Substitutions in an antibody Fv directed at a Paenibacillus acetyltransferase

Target, a GNAT family N-acetyltransferase or possibly one domain of it: MKIAFEIKVPEAEAFFGLMNEAADANARYEALLSAGPNVIAAYDGEKLVGVGAGGDVTVHPAYLRRDIEHNMKKLVRW

Starting Fv, heavy and light variable domains: VH: EVQLQQSGAELVKPGASVKLSCTASGFNITNDQIHWVKQRPEQGLEWIGRIVLKTGTTRYDPKFQGKATITADTSSNSAYLQVSSLTSEDTAVYYCARLEINLLAMDYWGQGTSVTVSS VL: DIQMTQTTSSLSASLGDRVTISCRASQDVSYDVNWYQQKPDGTVKLLIYYTSKLFSGVPSRFSGSGSGTDYSLTISNLEQEDVATYFCQQDYELPFTFGGGTKLEIK

In silico complex, binder last:
């Protein structure tokens, strides 16, 4: 399995899928849109499995024990 | 193969500014960052800052804020480092390096540009 | 800022030797350590990233290890082309910081 990082705001459908009904999902997506060029997205194929901006990182629960979170935190800081 | 070609050596006077170039071939600007590193014998290697080619956004080591300015021109696959208000402390070799975000490392380095600040 | 310390500034060894270069971080850097080779002509090349991952094209006689604050680069079967200065570097946080370098010479 190979995770691909991209500098982009993910599509809304993918983001809300990742949030899995989190109460603050709408507010967080608006924050991503405002962060624009500073957003890092992580994909497993076409599946959004991580997103980060401004020091905040969210990783899909099934992917939490991989290096994705660590690498995302680095990329958002860099 | 990725290659970074840097501009030639500079001999400059104190108080002036210098603009160094770093031209890349064989890479894609979508995910690349260009980092700049200063090397002096007594200070070793010092990270100056970086630019994200896709977005033009920059980060600097605070001690170079105001001293160094990093820019890019994606149409020429080039990044630039301007060093202003030159002093003897700025005499160094300056390297550019590519960071590809899926490797998460500075994998290819330019050959370095020597800058000598002399009265 | 995270300090990276290479206490050995120069090292002399013979062809065929195994040498180990140490690097210590001022705090836990969670394997975020890279190693670079700088040849006498100034050429810089990535050798190892993320503690132990060998960069493409680098001879397998180079290896890296470590955890927490303590990291090392090992060169097995030393060859003449290995005459260089070796730098560790952390990329755990900005600013990126480098060790002072270890100059390797052949006796």
């Amino acid at each position: 399995m190979k995770i691909a990082f991209e500098i982009k705001v993910p599509e809304a459908e993918a983001f809300f899928g990742l949030m899995n009904e989190a109460a603050d999902a709408n507010a967080r997506y608006e924050a991503l849109l405002s962060a624009g060029p500073n957003v890092i997205a992580a994909y497993d194929g076409e599946k959004l499995v991580g997103v980060g901006a401004g020091g905040d990182v969210t990783v899909h629960p099934a992917y939490l024990r991989r290096d994705i979170e660590h690498n995302m935190k680095k990329l958002v800081r860099w | 193969e990725v290659q970074l070609q840097q501009s030639g050596a500079e001999l400059v006077k104190p108080g002036a500014s210098v603009k160094l170039s770093c031209t890349a071939s064989g890479f894609n600007i979508t995910n690349d960052q260009i980092h700049w590193v200063k090397q002096r014998p007594e200070q070793g290697l010092e990270w100056i800052g970086r630019i994200v080619l896709k977005t033009g956004t920059t980060r600097y080591d605070p001690k170079f804020q105001g001293k160094a300015t990093i820019t890019a021109d994606t149409s020429s696959n080039s990044a630039y480092l301007q060093v202003s208000s030159l002093t003897s402390e700025d005499t160094a070799v300056y390297y550019c390096a590519r960071l590809e975000i899926n490797l998460l490392a500075m994998d290819y380095w330019g050959q370095g540009t020597s800058v000598t600040v002399s009265s | 800022d995270i300090q990276m310390t290479q206490t050995t500034s120069s090292l002399s060894a013979s062809l065929g030797d195994r040498v180990t270069i140490s690097c210590r971080a001022s705090q836990d850097v969670s394997y975020d350590v890279n190693w670079y080779q700088q040849k006498p002509d100034g050429t810089v090349k990535l050798l190892i990233y993320y503690t132990s991952k060998l960069f493409s094209g680098v001879p397998s006689r180079f290896s890296g290890s470590g955890s927490g604050t303590d990291y090392s680069l090992t060169i097995s079967n030393l060859e003449q082309e290995d005459v260089a200065t070796y730098f560790c570097q952390q990329d755990y946080e900005l600013p990126f910081t480098f060790g002072g370098g270890t100059k390797l010479e052949i006796k």

The site centred on target Trp78, the last residue shown. The heavy chain met the strand from Phe5 to Ile7, loop residue Pro37, and helical Asn71 and Leu75. The light chain met His70, Lys74 and Arg77 along that helix, and both chains enclosed Trp78.

All structures and outcomes here were model predictions, untested by experiment. Fv residues are labelled heavy or light and numbered sequentially along each chain; all others belong to the target. Each design was made from, and compared with, the best so far, called the baseline.

1. For heavy p.Leu99Val in CDR-H3, the computed result was weaker binding. Valine still lay against Trp78, but heavy Leu104 lost contact with Phe5. The shorter, beta-branched side chain may have supported the loop less well. The baseline stood.

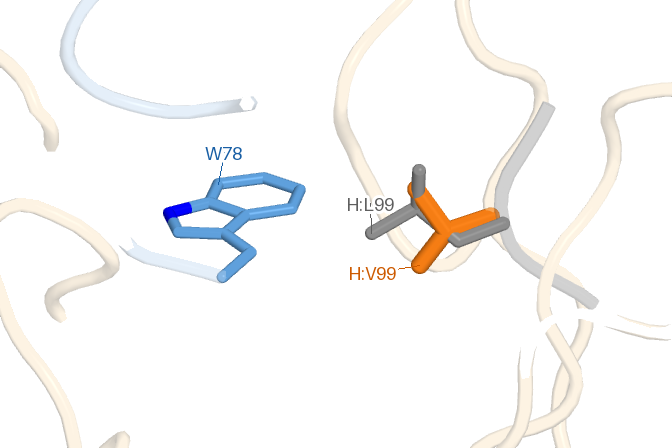
Heavy p.Leu99Val beside target Trp78, with the old side chain gray, the new one orange and the target blue. The close-ups each come from a single predicted structure, whose polar contacts are dashed; only those that persist from model to model count as bonds in the text.

2. With heavy p.Ile101Leu in CDR-H3, the Fv was predicted to grip more loosely than the baseline. Isoleucine had covered Phe5, Glu6 and Leu75; leucine reached Phe5 and Ile7, and heavy Leu104 again left Phe5. The two are isomers, so branching probably mattered here. Isoleucine stayed.

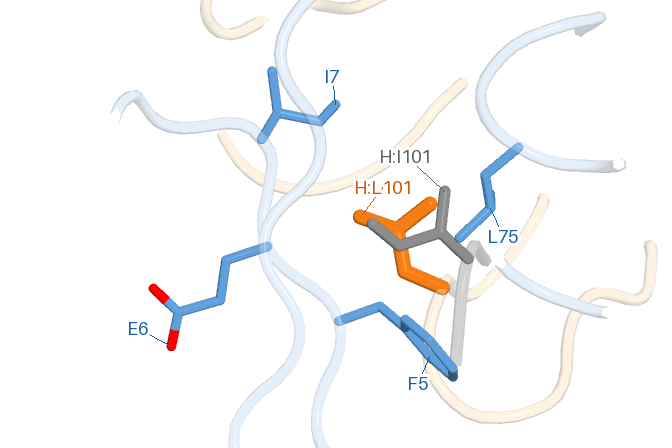
Heavy p.Ile101Leu with target Phe5, Glu6, Ile7 and Leu75.

3. The modelled outcome of heavy p.Leu99Glu was a loss of engagement. Glutamate still touched Trp78, but the heavy Leu104 contact with Phe5 and the backbone hydrogen bond between light Asp91 and Trp78 disappeared. Burying a carboxylate beside an indole was probably costly. Leucine, larger than valine and uncharged, was retained.

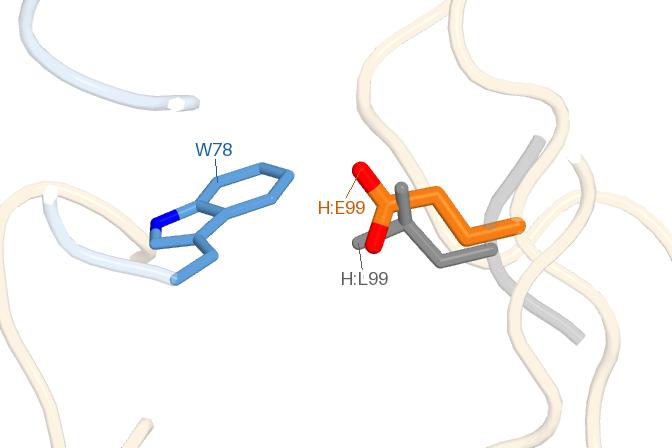
Heavy p.Leu99Glu beside target Trp78.

4. Heavy p.Asn31Ala, p.Arg50Glu, p.Lys54Ile and p.Leu104Ile together gave far weaker computed binding. No reliable complex emerged. In the baseline, heavy Asn31 had grazed the strand, heavy Arg50 and Lys54 had hydrogen-bonded to the backbones of Trp78 and Ile7, and heavy Leu104 had lain among Phe5, Asn71, Leu75 and Trp78. No single substitution could be blamed, and all were dropped.

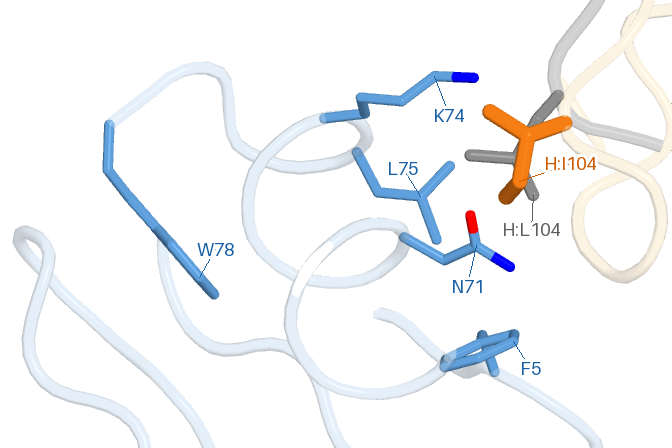
Heavy p.Leu104Ile with target Phe5, Asn71, Lys74, Leu75 and Trp78.

5. Once heavy p.Arg50Gly was made in CDR-H2, the predicted grip about matched the baseline's. The hydrogen bond to the Trp78 backbone vanished, heavy Leu99 and Leu104 left Trp78, and the latter also left Phe5. Heavy Gln33, His35 and Val52 closed against Trp78 instead, perhaps compensating. Arginine seemed dispensable but was kept.

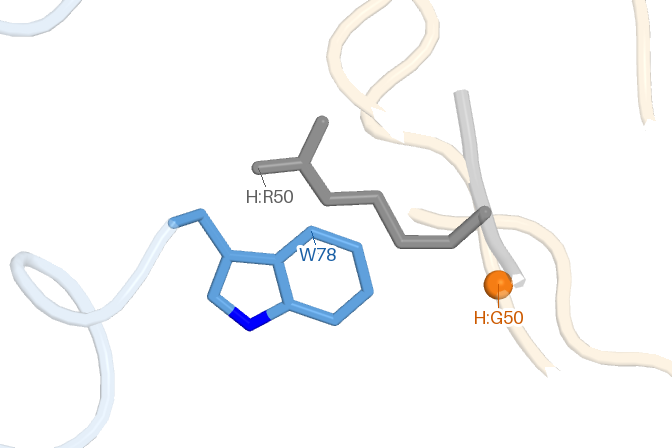
Heavy p.Arg50Gly beside target Trp78.

6. The predicted outcome of heavy p.Leu104Thr with light p.Asp91Glu and p.Phe96Glu was a large loss, without a trustworthy docked structure. All three original residues had bordered Trp78, and light Asp91 in CDR-L3 had also formed a salt bridge with Lys74. Replacing a phenyl ring with a charge while lengthening a nearby acid may have spoiled the pocket, though the effects were inseparable. The baseline stood.

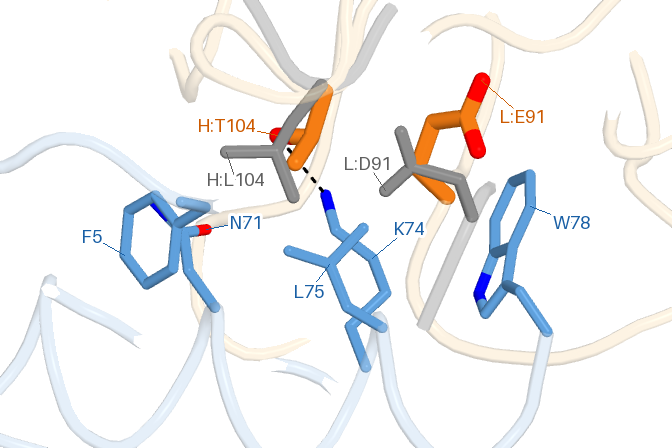
Heavy p.Leu104Thr and light p.Asp91Glu with target Phe5, Asn71, Lys74, Leu75 and Trp78.

7. For heavy p.Asn31Ala and p.Thr55Glu with light p.Asp32Asn and p.Asp91His, computed binding was much weaker. The Fv could not be placed with confidence. Both aspartates that had paired with Lys74 were gone, a plausible cause, although heavy Thr55, which had rested on Pro37, changed too. Nothing was carried forward.

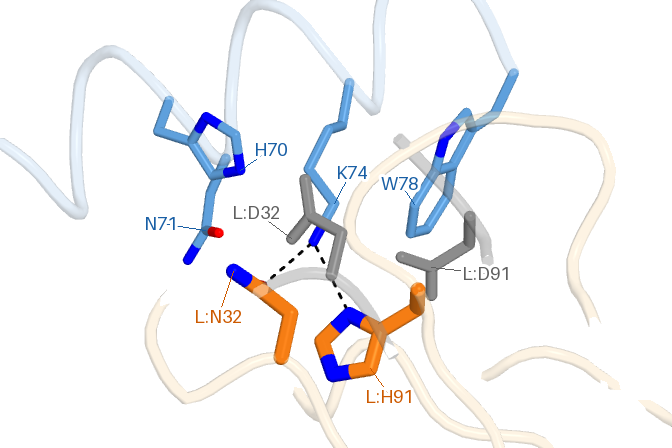
Light p.Asp32Asn and p.Asp91His with target His70, Asn71, Lys74 and Trp78.

8. With heavy p.Gln33Phe in CDR-H1, the Fv was predicted to grip more tightly. Glutamine had only brushed Trp78, whereas phenylalanine nestled against Ile7, Leu75 and Trp78. Its ring apparently filled a nonpolar gap between the target's strand and helix. This design became the baseline.

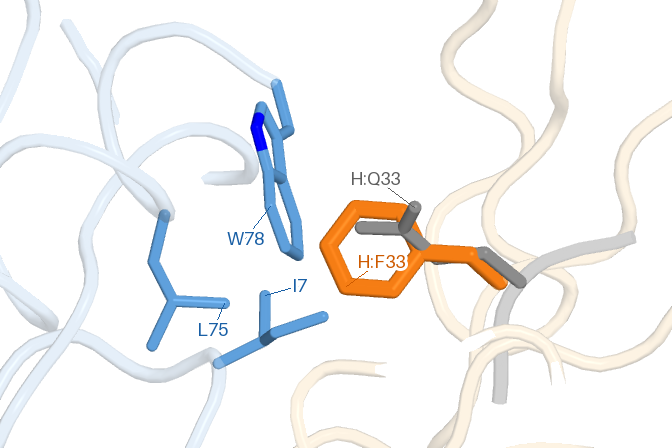
Heavy p.Gln33Phe with target Ile7, Leu75 and Trp78.

9. The modelled outcome of heavy p.Arg59Lys and p.Ile101Leu with light p.Tyr92Phe was a loss. Heavy Lys59 preserved arginine's hydrogen bonds to the Arg77 and Trp78 backbones, and light Phe92 kept the backbone bond with Arg77. However, heavy Leu101 lacked isoleucine's Glu6 contact, heavy Phe33 left Ile7, and heavy Leu104 left Phe5. Design 2 made heavy Leu101 the likeliest cause. The set was discarded.

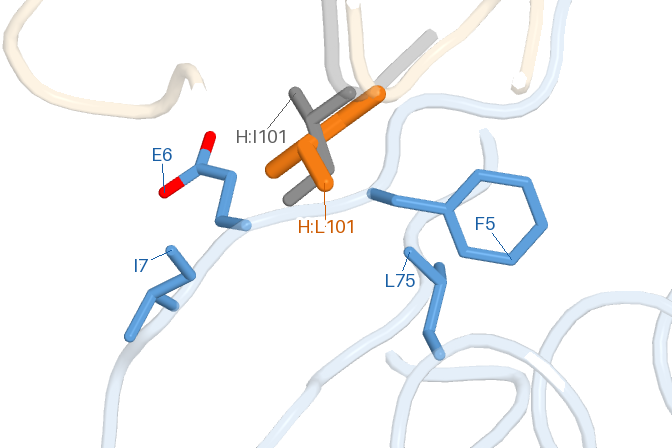
Heavy p.Ile101Leu with target Phe5, Glu6, Ile7 and Leu75.

10. Heavy p.Thr57Ile, p.Leu99Phe and p.Leu104Gln with light p.Asp91Glu gave far weaker computed binding. No dependable binding mode was found. Heavy Thr57 had touched Pro37, and the other three had lined the Trp78 pocket. Enlarging side chains there may have crowded the indole, but no contacts were available to confirm it. The baseline held.

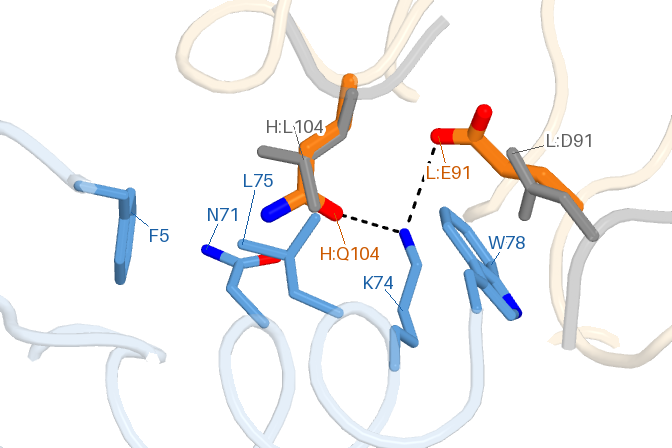
Heavy p.Leu104Gln and light p.Asp91Glu with target Phe5, Asn71, Lys74, Leu75 and Trp78.

11. Once light p.Ser30Asp, p.Tyr50Asn and p.Tyr92Leu were made, the predicted grip tightened. In CDR-L1, serine had skimmed His70; aspartate lay against it and engaged Arg66 through a salt bridge and a backbone hydrogen bond. Light Asn50 in CDR-L2 gave up tyrosine's His70 contact and just reached Arg66, while light Leu92 kept the Arg77 backbone bond. Heavy Asn31 also gained contacts with Glu6 and Ile7. The new charge pair was a plausible contributor, though never isolated. All three entered the baseline.

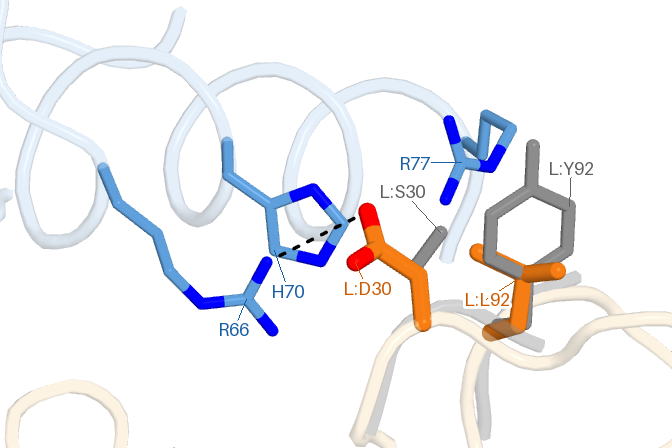
Light p.Tyr92Leu and p.Ser30Asp with target Arg66, His70 and Arg77.

12. The predicted outcome of heavy p.Val52Ile, p.Leu53Pro, p.Thr55Ser and p.Leu104Asn was an improvement. Heavy Asn104 gave up leucine's Phe5 contact but stayed against Leu75 and Trp78 and hydrogen-bonded to the side chain and backbone of Asn71. In CDR-H2, heavy Ser55 remained on Pro37 and bonded to Asn38, as did heavy Thr57, which left Pro37. Heavy Ile52 touched Ile7 more lightly than valine had, and heavy Pro53, like leucine, made no lasting contact. Heavy Lys54 settled against Ile7, while heavy Asn31 lost its recent gains. Better polar pairing may have helped, but credit belonged to the set, which became the baseline.

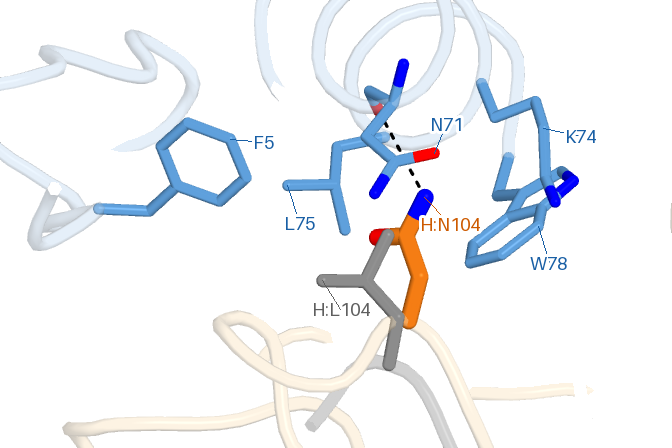
Heavy p.Leu104Asn with target Phe5, Asn71, Lys74, Leu75 and Trp78.

13. For light p.Asp32Gly in CDR-L1, computed binding was weaker. Aspartate had formed salt bridges with Arg66 and Lys74 and a hydrogen bond with His70; glycine scarcely reached Lys74. Light Asp30 and Tyr31 also lost contacts with Arg66, and heavy Asn104 lost a bond to Asn71, although heavy Ile101 reached Ile7. The carboxylate seemed to anchor this basic face, consistent with design 7, and it stayed.

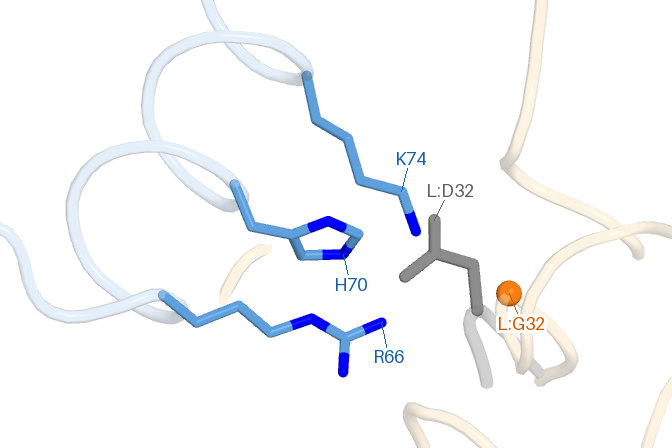
Light p.Asp32Gly with target Arg66, His70 and Lys74.

14. With light p.Leu94Val in CDR-L3, the Fv was expected to grip about as tightly as the baseline. Both side chains rested on Trp78, suggesting that this edge of the pocket tolerated a smaller aliphatic residue. Leucine was kept.

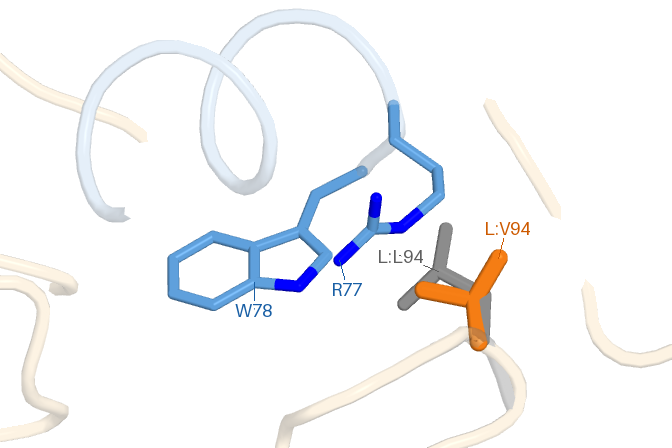
Light p.Leu94Val with target Arg77 and Trp78.

15. The modelled outcome of heavy p.Ser55Thr, a reversion, was essentially no change. Threonine kept the Pro37 contact but lacked serine's hydrogen bond to Asn38, so that bond probably contributed little to design 12. Serine remained.

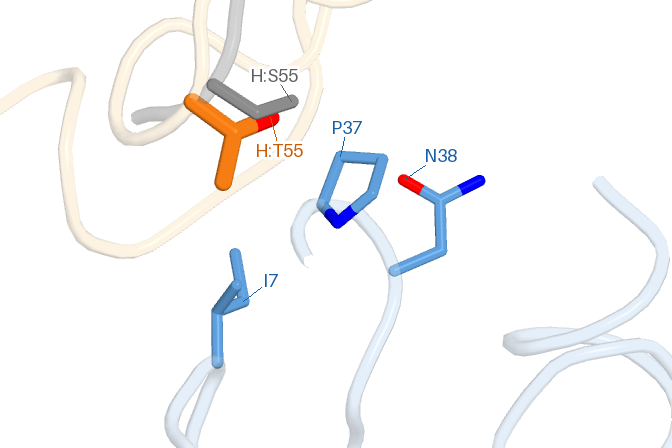
Heavy p.Ser55Thr with target Ile7, Pro37 and Asn38.

16. For light p.Leu92Ser in CDR-L3, computed binding was about unaltered. Serine kept the backbone hydrogen bond with Arg77, as tyrosine, phenylalanine and leucine had, which suggested that the side chain mattered little. The baseline stood.

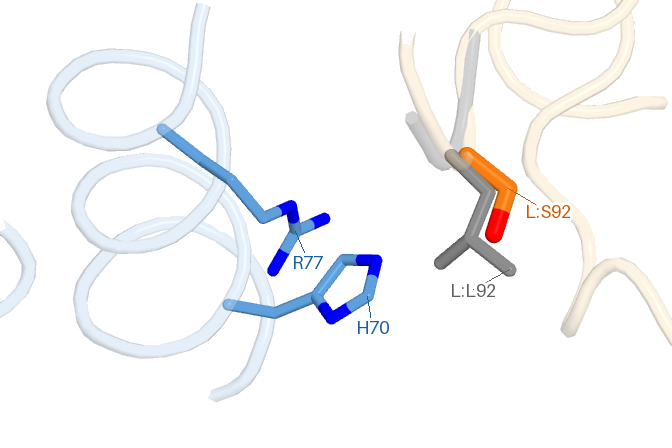
Light p.Leu92Ser with target His70 and Arg77.

The best design overall was design 12, with a confidently modelled interface and far better predicted binding than the start. It carried heavy p.Gln33Phe, p.Val52Ile, p.Leu53Pro, p.Thr55Ser and p.Leu104Asn, and light p.Ser30Asp, p.Tyr50Asn and p.Tyr92Leu.

Final Fv: VH: EVQLQQSGAELVKPGASVKLSCTASGFNITNDFIHWVKQRPEQGLEWIGRIIPKSGTTRYDPKFQGKATITADTSSNSAYLQVSSLTSEDTAVYYCARLEINLNAMDYWGQGTSVTVSS VL: DIQMTQTTSSLSASLGDRVTISCRASQDVDYDVNWYQQKPDGTVKLLIYNTSKLFSGVPSRFSGSGSGTDYSLTISNLEQEDVATYFCQQDLELPFTFGGGTKLEIK

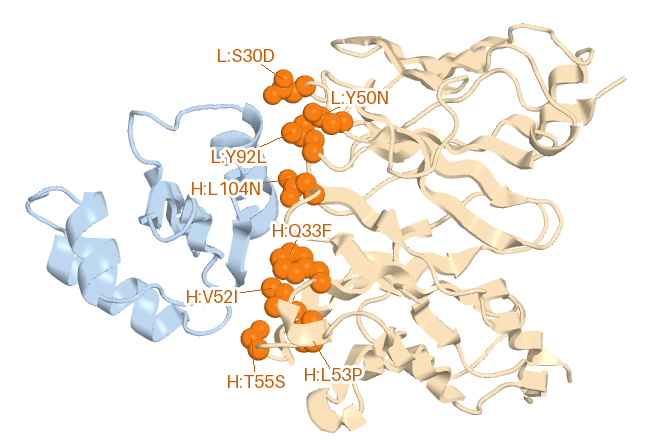
The whole final complex, with the target pale blue, the Fv pale orange and side chains differing from the start as orange spheres.

The predictions favored a close, largely nonpolar enclosure for Trp78 and the neighbouring Phe5, Ile7 and Leu75: phenylalanine at heavy 33, leucine at heavy 99 and isoleucine at heavy 101, with light Phe96 alongside. Facing Arg66, His70 and Lys74, they favored aspartates, most clearly at light 32, with those at light 30 and 91 supported only by combined substitutions. Asparagine at heavy 104 paired with Asn71 within a favored set, whereas sets containing isoleucine, threonine or glutamine there fared far worse. Heavy 50 and 55 and light 92 and 94 each tolerated an alternative. The predictions argued against shrinking or charging heavy 99, putting leucine at heavy 101, removing the acid at light 32, or altering light Asp91 together with other interface residues.